The target is a DUF4325 domain-containing protein from Bacillales, or possibly one domain of it. The site spans its N-terminal stretch and a helix with an adjoining loop, and the binder is an antibody Fv.

Target: MKLEIKLSDLGRSLMSRDIGEKAREQLLGVMEETRKITISFEGVFMISNSFADECLGKLIKTIGLQRFKECFEVSGLVDTSIELILKRAIKQRLAADQN

Starting design: VH: QVQLPESGPRLVKPSETLSLTCSVSGESVTNSKYLWTWIRQHPGKGLEWIGNINRKGFAIYSPSLKTRLTISIDTSKNQFYLRLNSATAADTAVYYCARLYNLKLAINDFIKNIDVWGQGTTVTVSS VL: DIVMTQSPLSLPVTPGEPASISCRSSQSLLDDNGTNYLDWYLQKPGQSPQLLIYLGSNRFSGVPDRFSGSGSGTYFTLKISRVEAEDVGVYYCMQTDYAPLTFGQGTKVEIK

Structure prediction before any mutation:
């Protein structure tokens, strides 16, 4: 079963670590029973660096980049500032592992 | 033999919460091969998937119901539950609990099917 | 949502004759590994549904070999080689490729 998880269900502006942690726990909680999870940012207008790290940065640190690419995809990035924030959070976690 | 009897009130008033229990026997709800599923059948119509829950308590919901829907699990009682808030006449149906076999063979490769169904319970939403 | 469309919706049969039911999906159910995420269920009168075929063509345990599933992608067929009186009921296809899981409308098989 493939699944879409709409982050807009958590709000239009995703600013806190608590909301990011909740999203990450749901993604981790269902990933072993799904073939592919689409993480949709459709309808999300703003995110913080803290949310991006808690939701995706720590997710990738926990499962690794290869496993993330196999199990997840990201969609609905209509705003390039959201995309840049996500990429920075991911890069920061990957750079820490390389050191 | 695995059995999944449904129980709960058969008559629900509009705006109230529809609540059902599935009591699982012959199998542990903690078995990692399975997801625990609710399905309903409207009068004279086909089947509708409501959602499922895993042994860890993480649920996946039908998008059309998810704003009113909670599925939960109690591993100590070997039961899982359906709560549907703000019931309307459109929620009148036969409700089934079911066992969804979900075996991961590899990344993106699963055996998946509904191999055990409860007997069903009719819930009527009416004044 | 993946829309599942069955044909025919009503199928009167004579015992001993073959029967065939088709199911179409609005999107392909075939994954990169060659697996089709399509099941068939039978709901006999007054009973709960029961699994017949899973993943397009695999017969579930205890299902007679007169039942077979075939097809791939967006078009699937359930065949009964020789219909028996106990085969009456409503047959449903269901896709397990995407949430929400969705069923066809059902095909009512009944004896003429």

All structures and binding effects here are computed, not measured. Numbering is sequential along each chain. Binder residues are marked VH or VL, and unmarked residues are the target's.

Up, down or flat: how do VH phenylalanine 58 to leucine and VH phenylalanine 110 to leucine affect predicted binding?

Result: Sharply down. VH Leu58 keeps Gly29 but loses Glu25 and Gln26, while VH Leu110 keeps Thr34 and Arg35 but loses Glu33. The broad rings probably cover surface that leucine cannot.

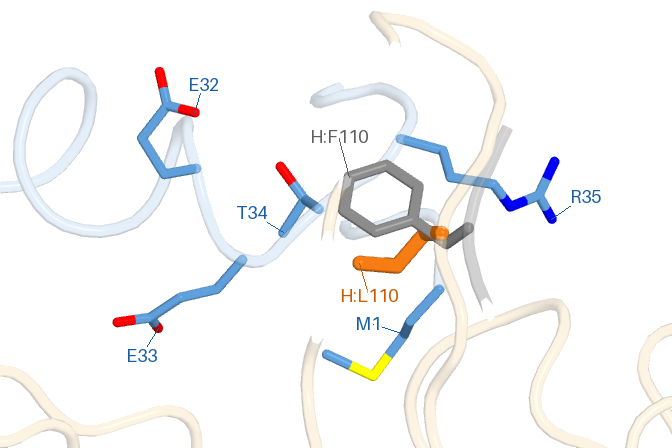
VH phenylalanine 110 (gray) to leucine (orange), with target Glu33, Thr34 and Arg35 (blue). Dashes in these pictures mark polar contacts in a single prediction; some don't hold up in repeat predictions, and the text doesn't count them.

Do VH isoleucine 107 to leucine and VL leucine 101 to histidine leave predicted binding unchanged?

Result: No, it falls steeply. The new residues still touch Glu70 and Met1, respectively, so the contacts explain little. Polar histidine may be a poor neighbour for methionine.

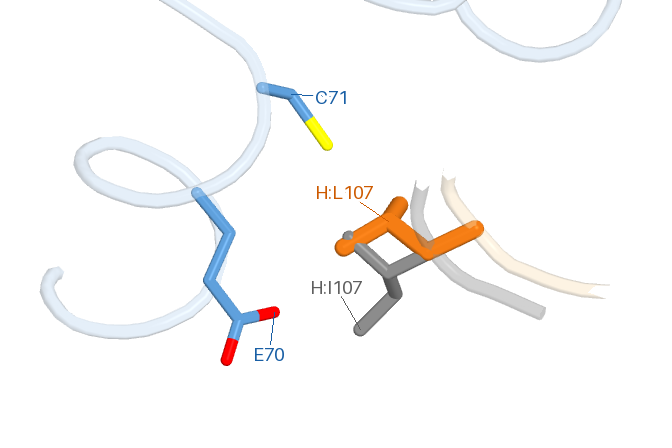
VH isoleucine 107 to leucine, with Glu70 and Cys71.

Do VH leucine 35 to isoleucine and VL threonine 96 to serine raise, lower or preserve predicted binding?

Result: They raise it, and this mutant becomes the working design. VH Ile35 still rests against Glu33, and VL Ser96 still only grazes Met1. VH Arg55 takes over the salt bridge to Glu32 from VH Lys104, and VH Ile60 reaches Glu33. The gain may be indirect, and neither replacement can claim it alone.

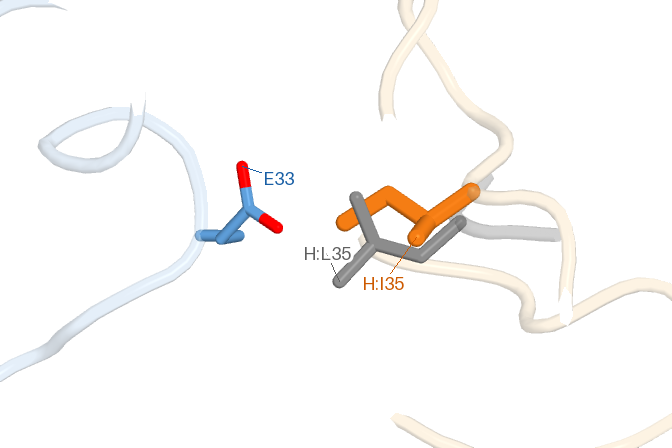
VH leucine 35 to isoleucine, with Glu33.

What verdict do predictions give VH phenylalanine 58 to tyrosine with VL tyrosine 98 to glutamine?

Result: Strongly unfavourable. The original rings lie against the Glu25–Gly29 patch and Lys2, respectively. The mutant cannot be placed reliably on the target, so its contacts are unknown.

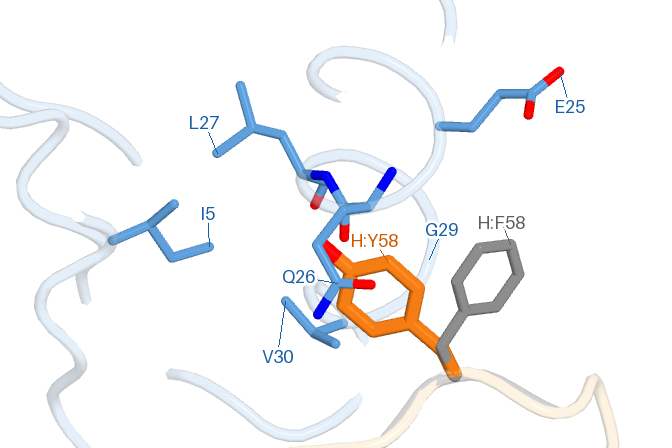
VH phenylalanine 58 to tyrosine, overlaid on the earlier pose, with Glu25, Gln26 and Gly29.

Is the mutant with VL aspartate 97 to asparagine and VL leucine 101 to glycine predicted to outperform the working design?

Result: No, it falls far short. VL Asn97 keeps the backbone bonds, but its salt bridge to Arg35 becomes a neutral hydrogen bond. VL Gly101 has no side chain to cushion Met1. Either loss could contribute.

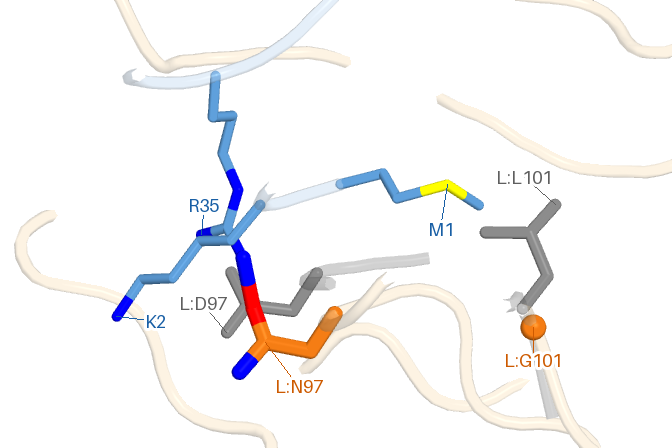
VL aspartate 97 to asparagine and VL leucine 101 to glycine, with Met1, Lys2 and Arg35.

Which way does predicted binding move with VL serine 96 to aspartate and VL aspartate 97 to threonine?

Result: It stays about flat. VL Thr97 loses the Arg35 salt bridge but keeps its backbone bonds to Lys2 and Arg35. VL Asp96 adds a backbone bond to Arg35 and keeps a negative charge nearby, which may compensate.

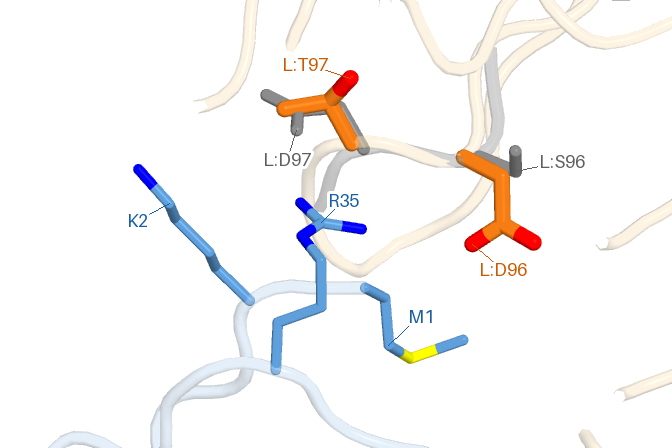
VL serine 96 to aspartate and VL aspartate 97 to threonine, with Met1, Lys2 and Arg35.

Does predicted binding hold steady with VH isoleucine 60 to threonine and VL aspartate 97 to tryptophan?

Result: No, it drops heavily. The smaller, polar VH Thr60 keeps Leu3 but loses Val30 and Glu33. VL Trp97 leans against Lys2 and Arg35, giving up both the salt bridge and the hydrogen bond to Arg35.

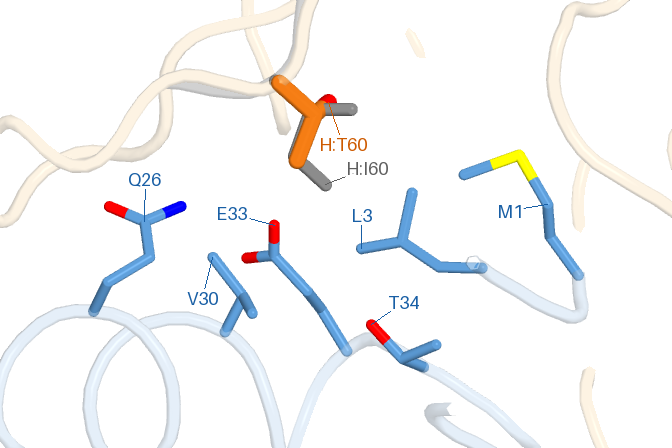
VH isoleucine 60 to threonine, with Leu3, Val30 and Glu33.

Is predicted binding raised, lowered or preserved by VH isoleucine 60 to phenylalanine and VL aspartate 97 to glutamate?

Result: Greatly lowered. VH Phe60 trades Glu33 for Ile5. VL Glu97 forms salt bridges with Lys2 and Arg35 but loses the backbone bond to Arg35. Larger side chains may disturb a close fit despite reaching new partners.

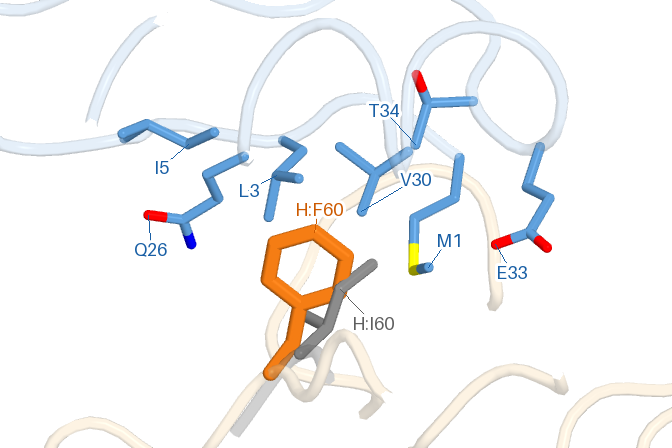
VH isoleucine 60 to phenylalanine, with Leu3, Ile5 and Val30.

How do predictions judge VH phenylalanine 110 to arginine with VL tyrosine 98 to glutamine?

Result: Very unfavourably. The VH ring spans Glu32 through Arg35, whereas VH Arg110 finds no lasting contact, despite the acidic residues there. VL Gln98 leaves Lys2 and merely brushes Thr34 and Lys36.

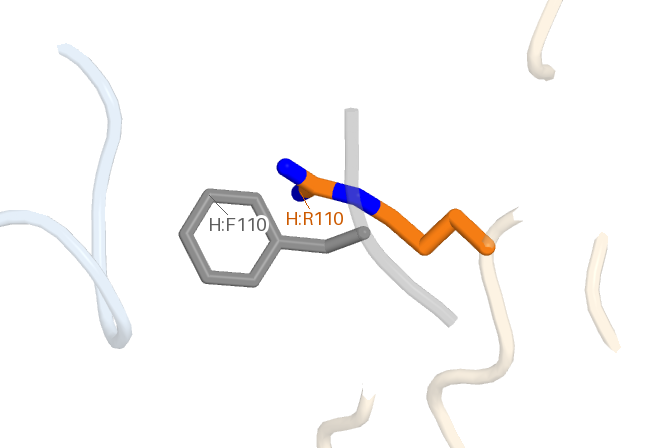
VH phenylalanine 110 to arginine, with the old binder overlaid on the new pose and no target residue close enough to draw.

Do VH phenylalanine 58 to tyrosine and VL aspartate 31 to lysine beat the working design in predicted binding?

Result: No, they trail it badly, and no dependable pose emerges. VL Lys31 would put a positive charge near Arg35. Both mutants with VH Tyr58 lack a reliable pose, suggesting that its hydroxyl fits poorly against the helix, though it is never tried alone.

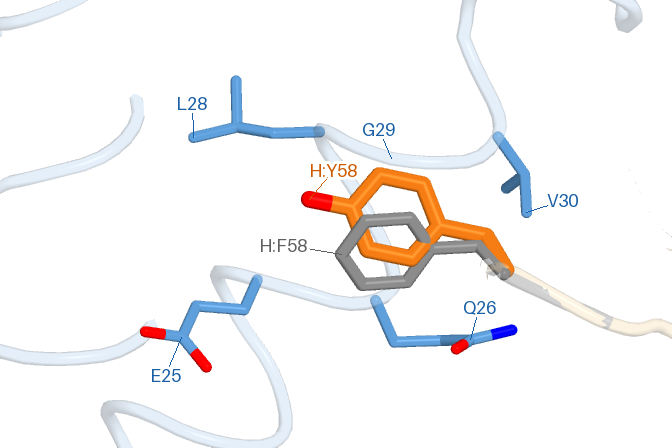
VH phenylalanine 58 to tyrosine, overlaid on the earlier pose, with Glu25, Gln26 and Gly29.

Up, down or flat: where do VH aspartate 109 to glutamate and VH lysine 112 to glutamate take predicted binding?

Result: Up, and both replacements join the working design. VH position 109 has no steady contact before or after. VH Lys112 hydrogen-bonds to the Glu33 backbone, while VH Glu112 bonds to the Met1 backbone instead. A negative charge may suit the target's amino terminus, though the pair is not separated. The Glu32 salt bridge also returns to VH Lys104.

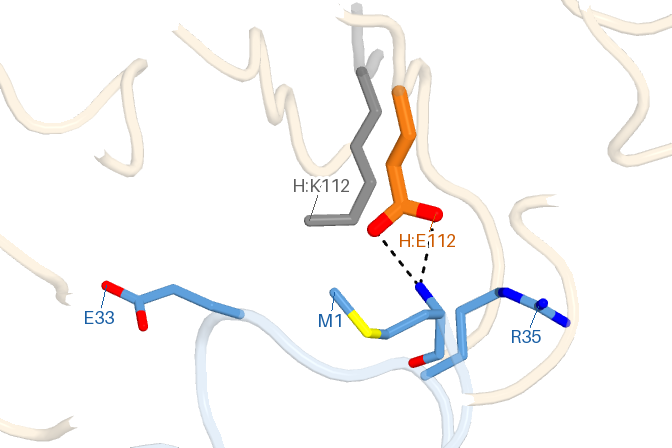
VH lysine 112 to glutamate, with Met1, Glu33 and Arg35.

Do VH alanine 106 to glycine and VH isoleucine 111 to valine leave predicted binding unchanged?

Result: Yes, essentially. Neither position keeps contact with the target in either form, so trimming them probably costs little.

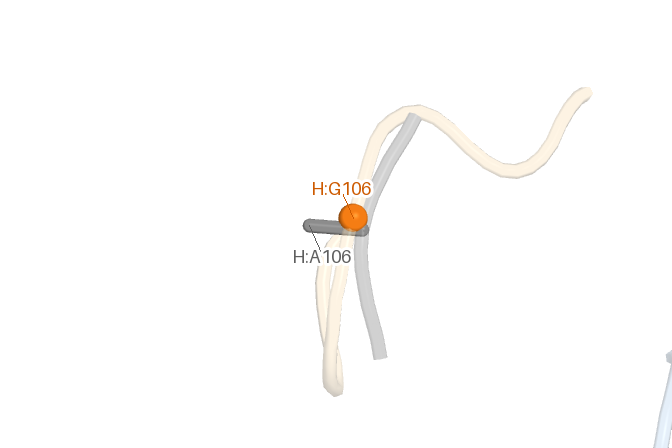
VH alanine 106 to glycine, with no target residue close enough to draw.

Do VH leucine 100 to isoleucine and VL tyrosine 98 to glutamine raise, lower or preserve predicted binding?

Result: They roughly preserve it. VH Ile100 loses only a faint touch on Met1. VL Gln98 stays against Lys2 and adds a hydrogen bond to its backbone. This hints that the earlier drops with VL Gln98 owe more to the accompanying replacements.

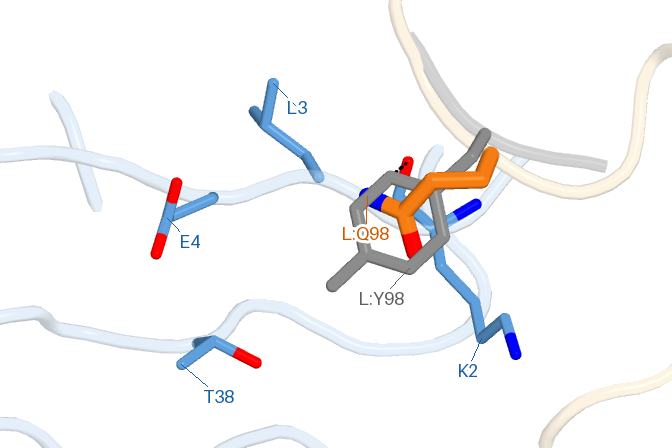
VL tyrosine 98 to glutamine, with Lys2, Leu3 and Glu4.

What is the computed verdict on VH leucine 100 to aspartate with VL tyrosine 37 to glutamate?

Result: Highly unfavourable. VL Glu37 keeps the tyrosine's contact with Arg35 and adds a salt bridge, while VH Asp100 slips away from Met1. The contacts do not explain the drop, though a charge replacing leucine could unsettle the VH loop.

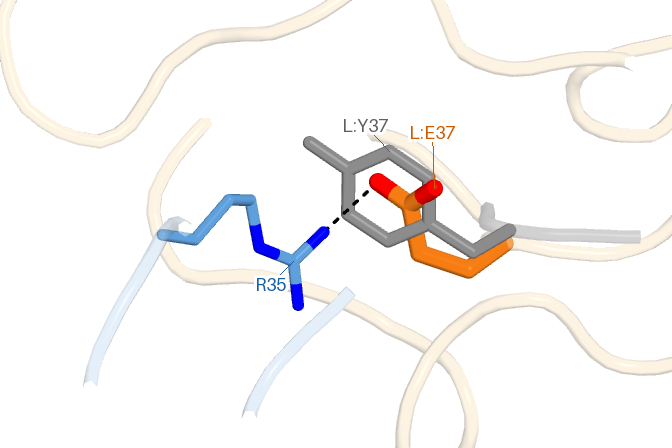
VL tyrosine 37 to glutamate, with Arg35.

Are VH tyrosine 34 to phenylalanine and VL threonine 35 to asparagine predicted to outperform the working design?

Result: No, they perform much like it. Neither position steadily touches the target before or after. Elsewhere, a salt bridge from VL Asp97 to Lys2 appears as the one from VL Asp31 to Arg35 disappears.

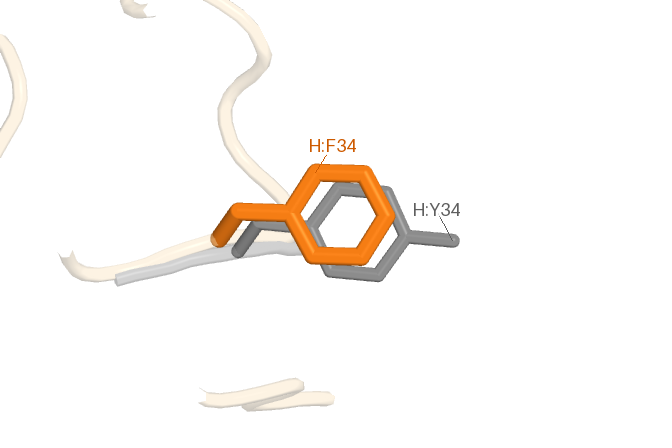
VH tyrosine 34 to phenylalanine, with no target residue close enough to draw.

Does predicted binding go up, down or stay flat with VH phenylalanine 58 to histidine and VH asparagine 108 to glutamate?

Result: Down. The smaller, polar VH His58 keeps Gly29 but loses Glu25 and Gln26, as leucine does. VH Glu108 trades glancing contacts with Arg35 and Glu70 for a salt bridge to Lys36, but bridges to Glu32 and Arg35 vanish elsewhere.

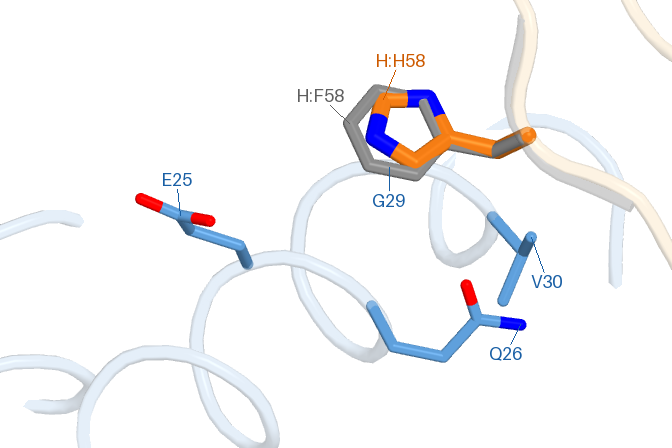
VH phenylalanine 58 to histidine, with Glu25, Gln26 and Gly29.

Is predicted binding unchanged by VH isoleucine 60 to arginine and VH phenylalanine 110 to leucine?

Result: No, it falls sharply. VH Arg60 gains a salt bridge to Glu33 but loses Val30, and VH Leu110 retains only Arg35. The new charge pair apparently cannot repay the lost packing.

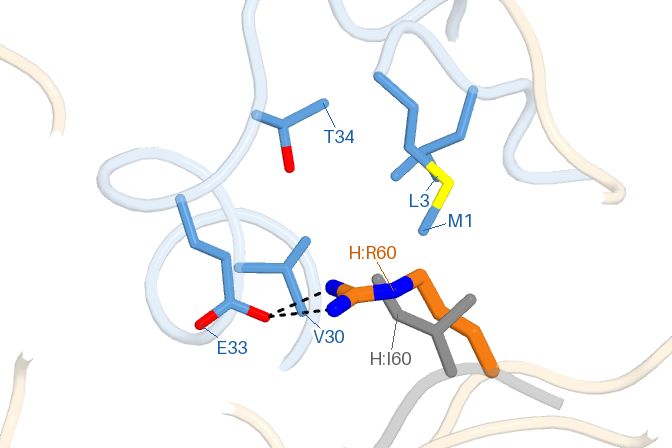
VH isoleucine 60 to arginine, with Leu3, Val30 and Glu33.

Do VH asparagine 52 to aspartate and VL tyrosine 98 to glycine raise, lower or preserve predicted binding?

Result: They lower it greatly. VH Asp52 swaps a light touch on Met1 for a salt bridge to Arg35, and VL Gly98 only skims Met1 and Lys2. The pose shifts, breaking links to Gln26, Glu32 and Glu33. Glycine may leave Lys2 too little support.

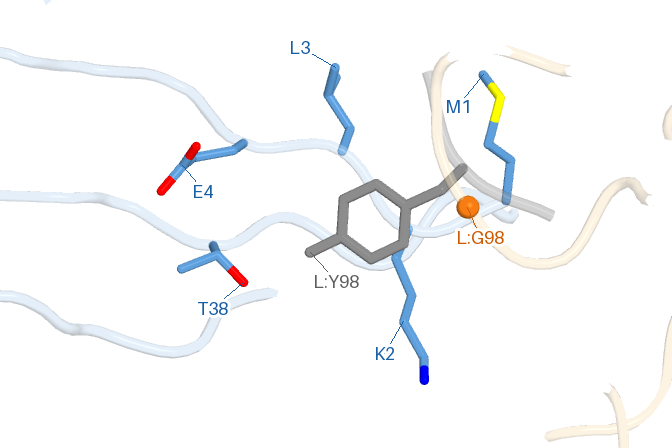
VL tyrosine 98 to glycine, with Met1, Lys2 and Glu4.

The best design overall carries VH leucine 35 to isoleucine, VH aspartate 109 to glutamate, VH lysine 112 to glutamate and VL threonine 96 to serine. It is predicted to bind better than the start, with a confidently modelled interface.

Final design: VH: QVQLPESGPRLVKPSETLSLTCSVSGESVTNSKYIWTWIRQHPGKGLEWIGNINRKGFAIYSPSLKTRLTISIDTSKNQFYLRLNSATAADTAVYYCARLYNLKLAINEFIENIDVWGQGTTVTVSS VL: DIVMTQSPLSLPVTPGEPASISCRSSQSLLDDNGTNYLDWYLQKPGQSPQLLIYLGSNRFSGVPDRFSGSGSGTYFTLKISRVEAEDVGVYYCMQSDYAPLTFGQGTKVEIK

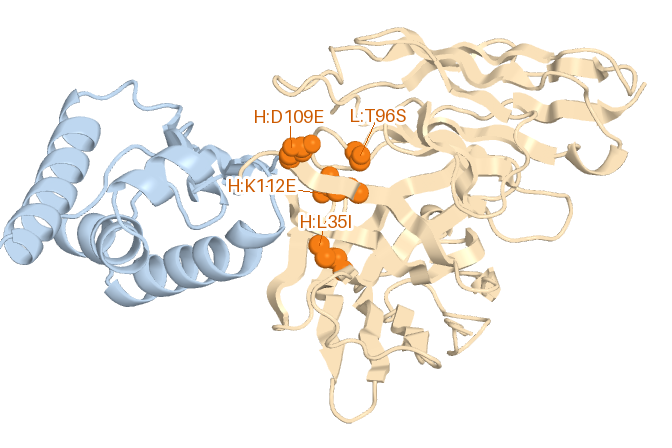
The whole final complex, with the target pale blue, the binder pale orange and side chains that differ from the start as orange spheres.

What does this target want from a binder?

Because replacements come in pairs, each preference is an inference. The predictions favour phenylalanine at VH 58 against Glu25, Gln26 and Gly29, and at VH 110 across Glu32 to Arg35. They favour medium-sized hydrophobic side chains in VH Ile60 against Leu3 and Val30, VH Ile35 against Glu33, and VL Leu101 against Met1.

Around this packing, the favoured design pairs VH Asn54 and VH Asn102 with Glu33, VH Lys104 with Glu32, VH Lys66 with Asp9, and VH Glu112 with the Met1 backbone. Arg35 appears to prefer VL Tyr37 and an aspartate at VL 97 or 96, with the VL 97 backbone bonds intact. VL 98 accepts tyrosine or glutamine beside Lys2.

Conservative replacements away from the contacts look tolerable. The predictions argue against altering either central phenylalanine, putting glycine where a side chain supports Met1 or Lys2, and giving up packing for an extra salt bridge.